Side-chain replacements in a minibinder against a Saprospirales sigma factor

The target is a sigma-70 family RNA polymerase sigma factor from a Saprospirales bacterium, possibly a single domain of it.

Target sequence: MDQKEIKDLIEQCTSGDRKAQERFFRQFGPYVKGVVRKYFKYQAQADDAFIKAMYKIITNLDSLEKTKSLFGWMRRIAVNESLMELRGEKNSADIEDVSKYETELETRQRQELDMDLVLEAIAQLPEGYRKVFNLYEIDGYKHREIAEKLGISINTSKSQLIMAKKRLRETLLEMGFREELENDENN

Starting binder sequence: MSKLFEKLEMVLYMLRHPEEFGLTPEEIEELYEIVSAFFKAFLASLTGKDFGDEFKEVKEELDFIFQ

All structures and binding effects described here come from computation rather than measurement.

Q: Trial 1 takes the starting binder as the reference and changes Tyr32 to Thr and Thr47 to Asn, both in helix 2. Tyr32 lies against target Arg108, Gln111 and Glu112 and hydrogen-bonds to Glu112, while Thr47 grazes target Leu181 and Asp184. What follows?

A: The pair is predicted to diminish binding sharply. Thr32 reaches only target Arg108, and binder Arg16 loses its salt bridge to target Glu112. Asn47 hydrogen-bonds to target Asp184 and the Leu181 backbone, which apparently cannot make up for those losses.

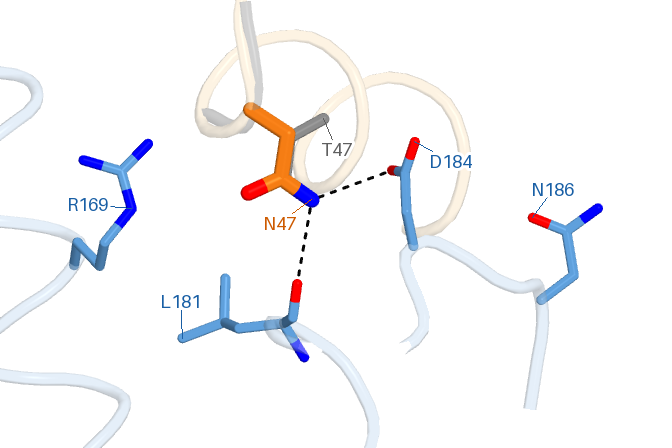
Thr47 to Asn near target Leu181 and Asp184, with the old side chain in gray, the new one in orange and target residues in blue. In every panel, a dashed line is a polar contact in that particular model; the text counts only contacts that most of the models share.

Q: Trial 2 changes Phe39 to Ala and Leu46 to Tyr in helix 2. Phe39 rests on target Asp114, Val118 and Phe177, and Leu46 on target Phe133, Lys165, Leu168 and Arg169. How does the binder fare?

A: It is predicted to bind far worse, and its placement on the target is too uncertain to assign contacts. Alanine may leave a cavity, tyrosine may crowd its site, or both.

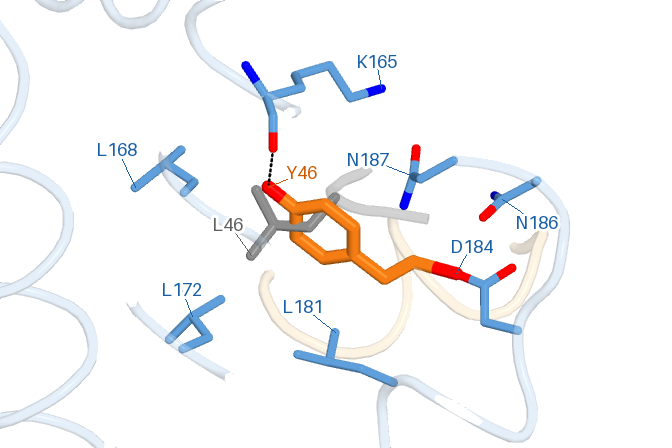
Leu46 to Tyr, with target Lys165, Leu168 and Leu181.

Q: Trial 3 changes Phe42 to Tyr in helix 2, where the ring sits among target Val118, Ile122, Phe133 and Leu168. What does one hydroxyl do?

A: It is predicted to impair binding. Tyr42 keeps all four neighbours and adds target Leu172, but finds no hydrogen-bond partner on the target. Burying a polar group in this greasy pocket probably costs more than the extra contact returns.

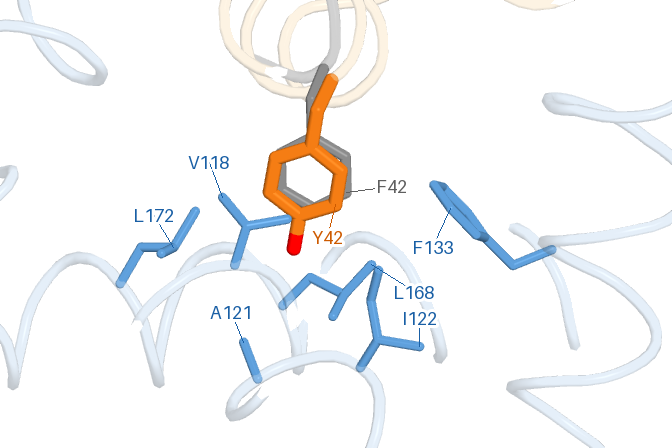
Phe42 to Tyr among target Val118, Ile122, Phe133, Leu168 and Leu172.

Q: Trial 4 changes Leu12 to Glu in helix 1. The leucine touches target Glu112, Met115 and Asp116. What is the effect?

A: The replacement is predicted to be harmful. Glu12 still meets target Met115 and Asp116, but brings its negative charge close to that aspartate, and binder Arg16 loses its salt bridge to target Glu112. Repulsion from this acidic patch is the likely cause.

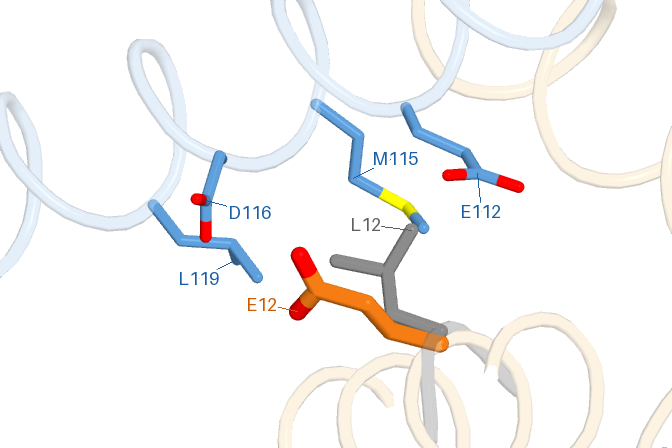
Leu12 to Glu beside target Glu112, Met115 and Asp116.

Q: Trial 5 changes Gly48 to His in the loop after helix 2, where the glycine makes no lasting target contact. Does it matter?

A: The histidine is predicted to be harmless, with no clear gain, so the reference stays. It only brushes target Lys165, Asp184 and Asn187, probably too lightly to count.

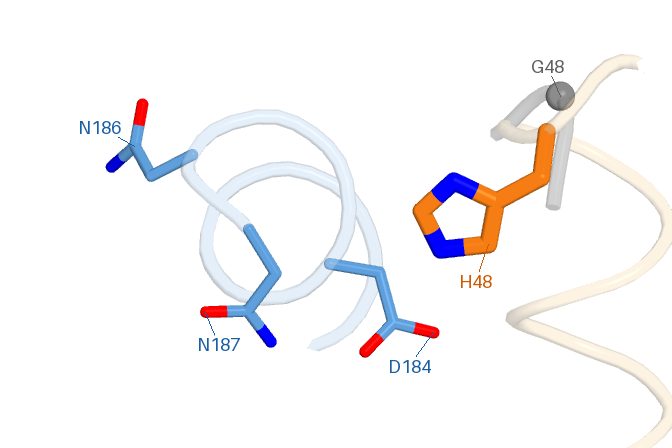
Gly48 to His near target Asp184, Asn186 and Asn187.

Q: Trial 6 changes Asp50 to Pro in the same loop. The aspartate has no stable partner on the target. What happens?

A: Predicted binding is essentially unchanged, and the replacement is not kept. Pro50 also stays clear of the target, and the loop seems to tolerate its rigidity.

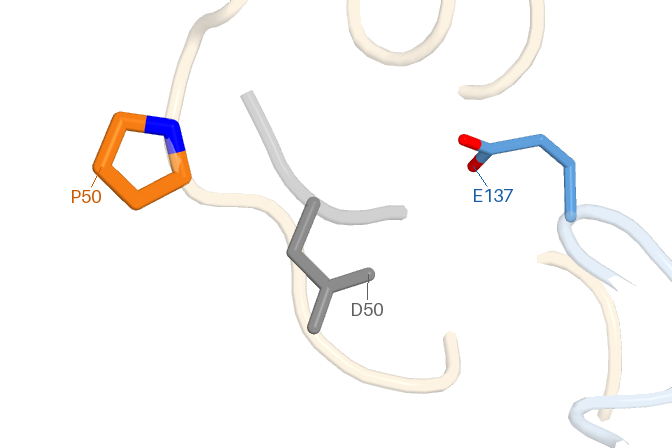
Asp50 to Pro, shown with target Glu137.

Q: Trial 7 changes Gly52 to Arg in helix 3. This glycine has no consistent contact with the target. What is the result?

A: Arginine is predicted to boost binding, and this design becomes the reference. Arg52 lies against target Tyr136 and Glu137. Binder Phe55 also reaches target Glu137, and binder Lys59 forms a salt bridge with target Asp139, though both contacts appeared in earlier trials without benefit. The gain probably comes from a long, positive side chain covering an acidic surface, perhaps helped by removing a flexible glycine from a helix.

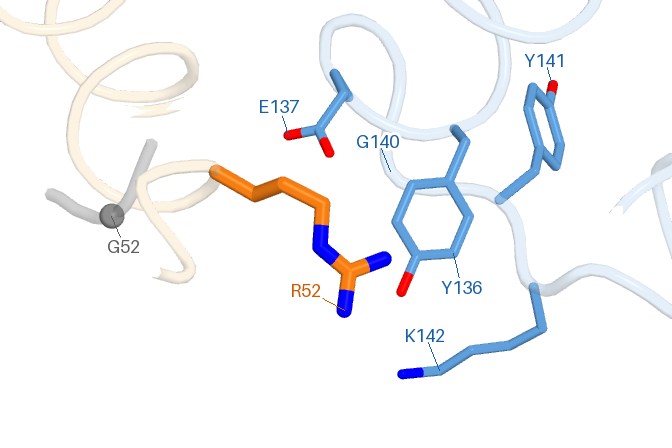
Gly52 to Arg beside target Tyr136 and Glu137.

Q: Trial 8 changes Leu4 to Asp in helix 1 and Ser45 to Asp in helix 2. Leu4 leans on target Ile138, and Ser45 has a backbone hydrogen bond with target Lys165. How does this compare with the reference?

A: The design is predicted to bind much worse. Asp4 gives up the contact with target Ile138 and sits near target Asp139. Asp45 forms a salt bridge with target Lys165 but also approaches target Glu137. Either pairing of like charges, or the lost hydrophobic contact, could be responsible.

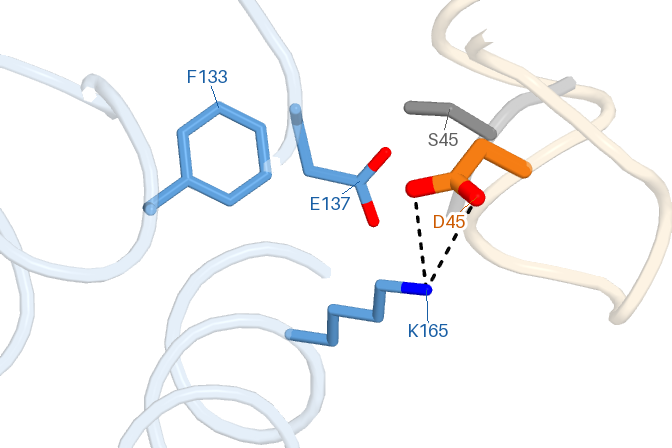
Ser45 to Asp, with target Phe133, Glu137 and Lys165.

Q: Trial 9 changes Phe5 to Tyr in helix 1 and Leu43 to Phe in helix 2. Phe5 contacts target Leu119, Ile122, Asn134 and Ile138, and Leu43 contacts target Glu180 and Leu181. What comes of it?

A: Together they are predicted to improve binding, and both enter the reference. Tyr5 keeps its neighbours and hydrogen-bonds to target Asn134. Phe43 keeps its own and extends to target Val118, Leu172 and Phe177. The new bond or the fuller hydrophobic packing could explain the gain, and this trial cannot separate them.

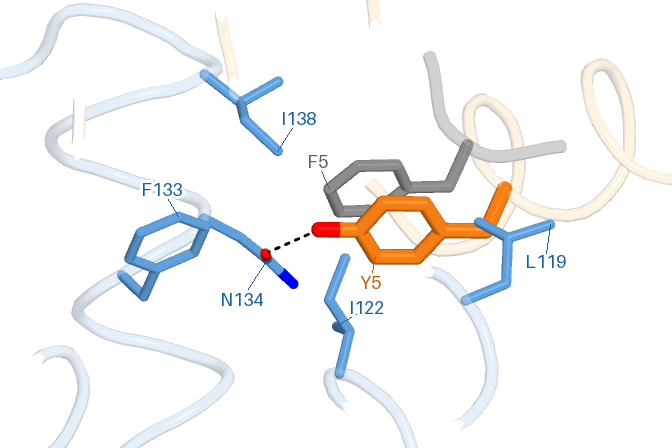
Phe5 to Tyr among target Leu119, Ile122, Asn134 and Ile138.

Q: Trial 10 changes Tyr32 to Asp and Phe43 to Gln. Tyr32 touches target Arg108 and hydrogen-bonds to Glu112, while Phe43 spans target Val118, Leu172, Phe177, Glu180 and Leu181. What is the outcome?

A: These replacements are predicted to diminish binding. Asp32 retains only target Arg108, and Gln43 just skims target Glu180 and Leu181. The smaller, polar side chains probably leave too much surface uncovered.

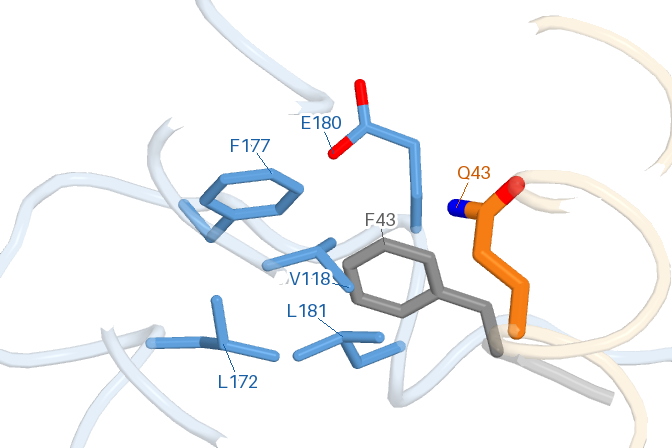
Phe43 to Gln, with target Val118, Leu172, Phe177, Glu180 and Leu181.

Q: Trial 11 changes Leu12 to Tyr and Leu15 to Asn in helix 1. Leu12 sits on target Glu112, Met115 and Asp116, and Leu15 lightly touches Glu112. How does the pair perform?

A: It is predicted to impair binding severely. Tyr12 hydrogen-bonds to target Asp116 and the Glu112 backbone but leaves Met115, and Asn15 has no regular partner. Binder Leu8 loses target Leu119, and binder Arg16 loses its salt bridge to target Asp116. The bulky ring may displace the helix, although Asn15 could share the blame.

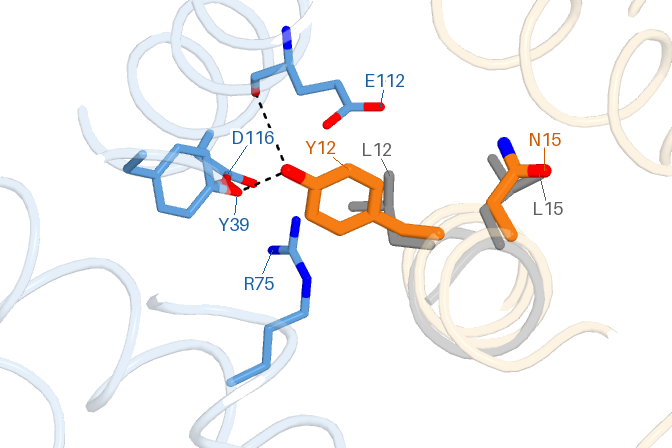
Leu12 to Tyr and Leu15 to Asn near target Glu112 and Asp116, with the old binder overlaid on the new pose.

Q: Trial 12 changes Met1 to Glu at the binder's N terminus and Leu4 to Ile in helix 1. Met1 touches target Asn134, and Leu4 touches target Ile138. What do these replacements do?

A: They are predicted to be helpful, and both are carried into the reference. Ile4 keeps the contact with target Ile138, while Glu1 makes no lasting one. The contacts do not explain the gain.

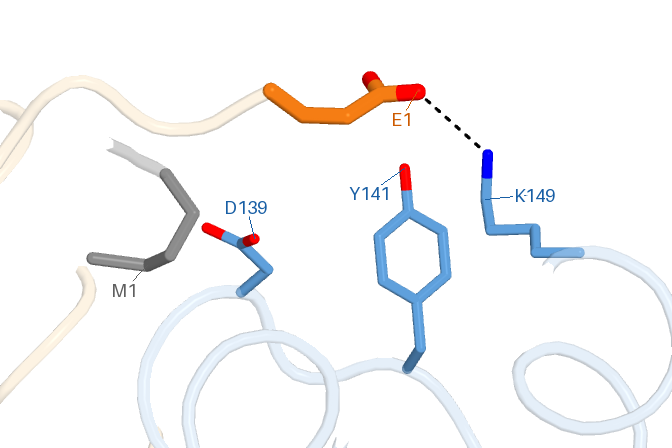
Met1 to Glu with target Asp139, Tyr141 and Lys149, the old binder overlaid on the new pose.

Q: Trial 13 changes Tyr32 to Asp and Phe43 to Lys. Tyr32 still meets target Arg108 and Glu112, and Phe43 covers target Val118, Leu172, Phe177, Glu180 and Leu181. What results?

A: This binder is predicted to bind worse. Asp32 again touches only target Arg108. Lys43 forms a salt bridge with target Glu180 but abandons the hydrophobic residues. One charge pair seems insufficient to offset the loss of two aromatic rings.

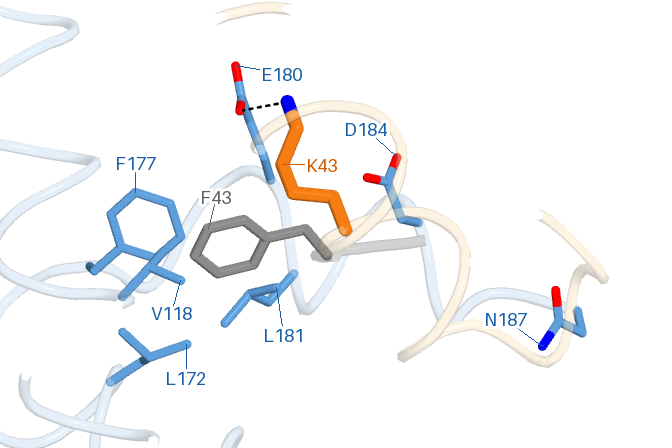
Phe43 to Lys, with target Val118, Leu172, Phe177, Glu180 and Leu181.

Q: Trial 14 changes Tyr5 to Phe and, in helix 2, Ser36 to Ala. Tyr5 rests on target Leu119, Ile122 and Asn134 and hydrogen-bonds to Asn134, while Ser36 grazes target Gln111. What is the effect?

A: The pair is predicted to be neutral for binding, and the reference stands. Phe5 loses the hydrogen bond but adds target Phe133 and Ile138, binder Ser2 now hydrogen-bonds to target Asn134, and Ala36 still grazes target Gln111. The hydroxyl appears dispensable, which suggests, without proving, that Phe43 drove the gain in trial 9.

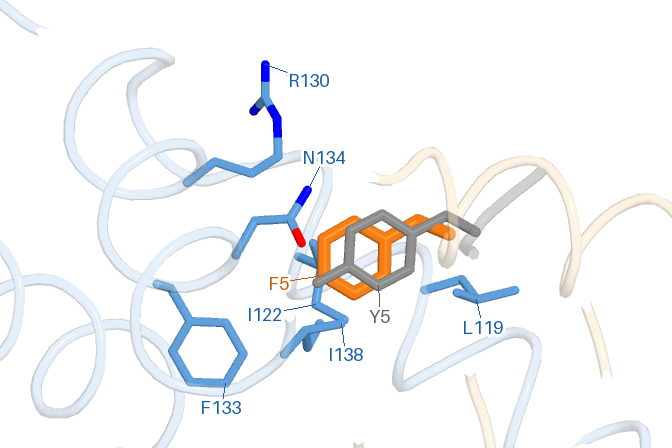
Tyr5 to Phe among target Leu119, Ile122, Phe133, Asn134 and Ile138.

Q: Trial 15 changes Phe42 to Ser and, in helix 3, Lys59 to His. Phe42 nestles among target Val118, Ile122, Phe133, Leu168 and Leu172. Lys59 touches target Ile138 and forms a salt bridge with Asp139. How does the design fare?

A: The combination is predicted to be harmful. Ser42 has only a faint contact with target Val118. His59 keeps target Ile138, hydrogen-bonding to its backbone and to Asp139 in place of the salt bridge. The emptied hydrophobic pocket is the likelier cause, though His59 may contribute.

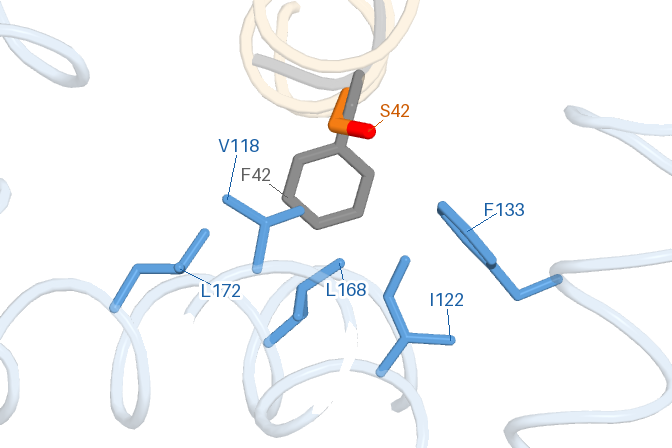
Phe42 to Ser, with target Val118, Ile122, Phe133, Leu168 and Leu172.

The best design overall is the reference from trial 12, carrying Met1 to Glu, Leu4 to Ile, Phe5 to Tyr, Leu43 to Phe and Gly52 to Arg. It is predicted to bind far better than the starting binder, with a confidently modelled interface.

Final binder sequence: ESKIYEKLEMVLYMLRHPEEFGLTPEEIEELYEIVSAFFKAFFASLTGKDFRDEFKEVKEELDFIFQ

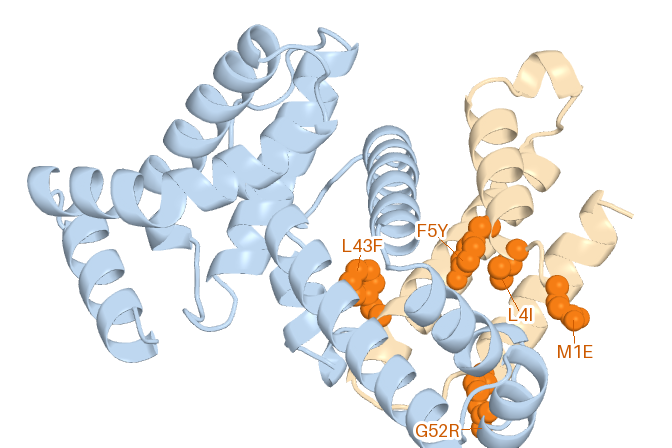
The final complex, with the target in pale blue, the binder in pale orange and side chains that differ from the start as orange spheres.

The predictions favor a hydrophobic core on binder helix 2, with phenylalanines at 39, 42 and 43 and leucine at 46 covering target Val118, Ile122, Phe133, Leu168, Leu172, Phe177 and Leu181. Position 42 has the most direct evidence, since even an added hydroxyl is unfavorable. Support for the others comes from paired replacements.

On binder helix 1, they favor an aliphatic residue at 4 against target Ile138, either aromatic residue tried at 5 against target Leu119 and Ile122, and leucine at 12 against target Met115. Around the core, the favored binder residues complement the target's acidic ones: Arg16 at target Glu112 and Asp116, Tyr32 at Glu112, Arg52 at Glu137 and Lys59 at Asp139. Binder loop positions 48 and 50 appear tolerant.

The predictions argue against acidic side chains near the target's carboxylates, as at binder position 12 and probably 4 and 45, against small or polar residues in the core, and against trading hydrophobic packing for a new hydrogen bond or salt bridge.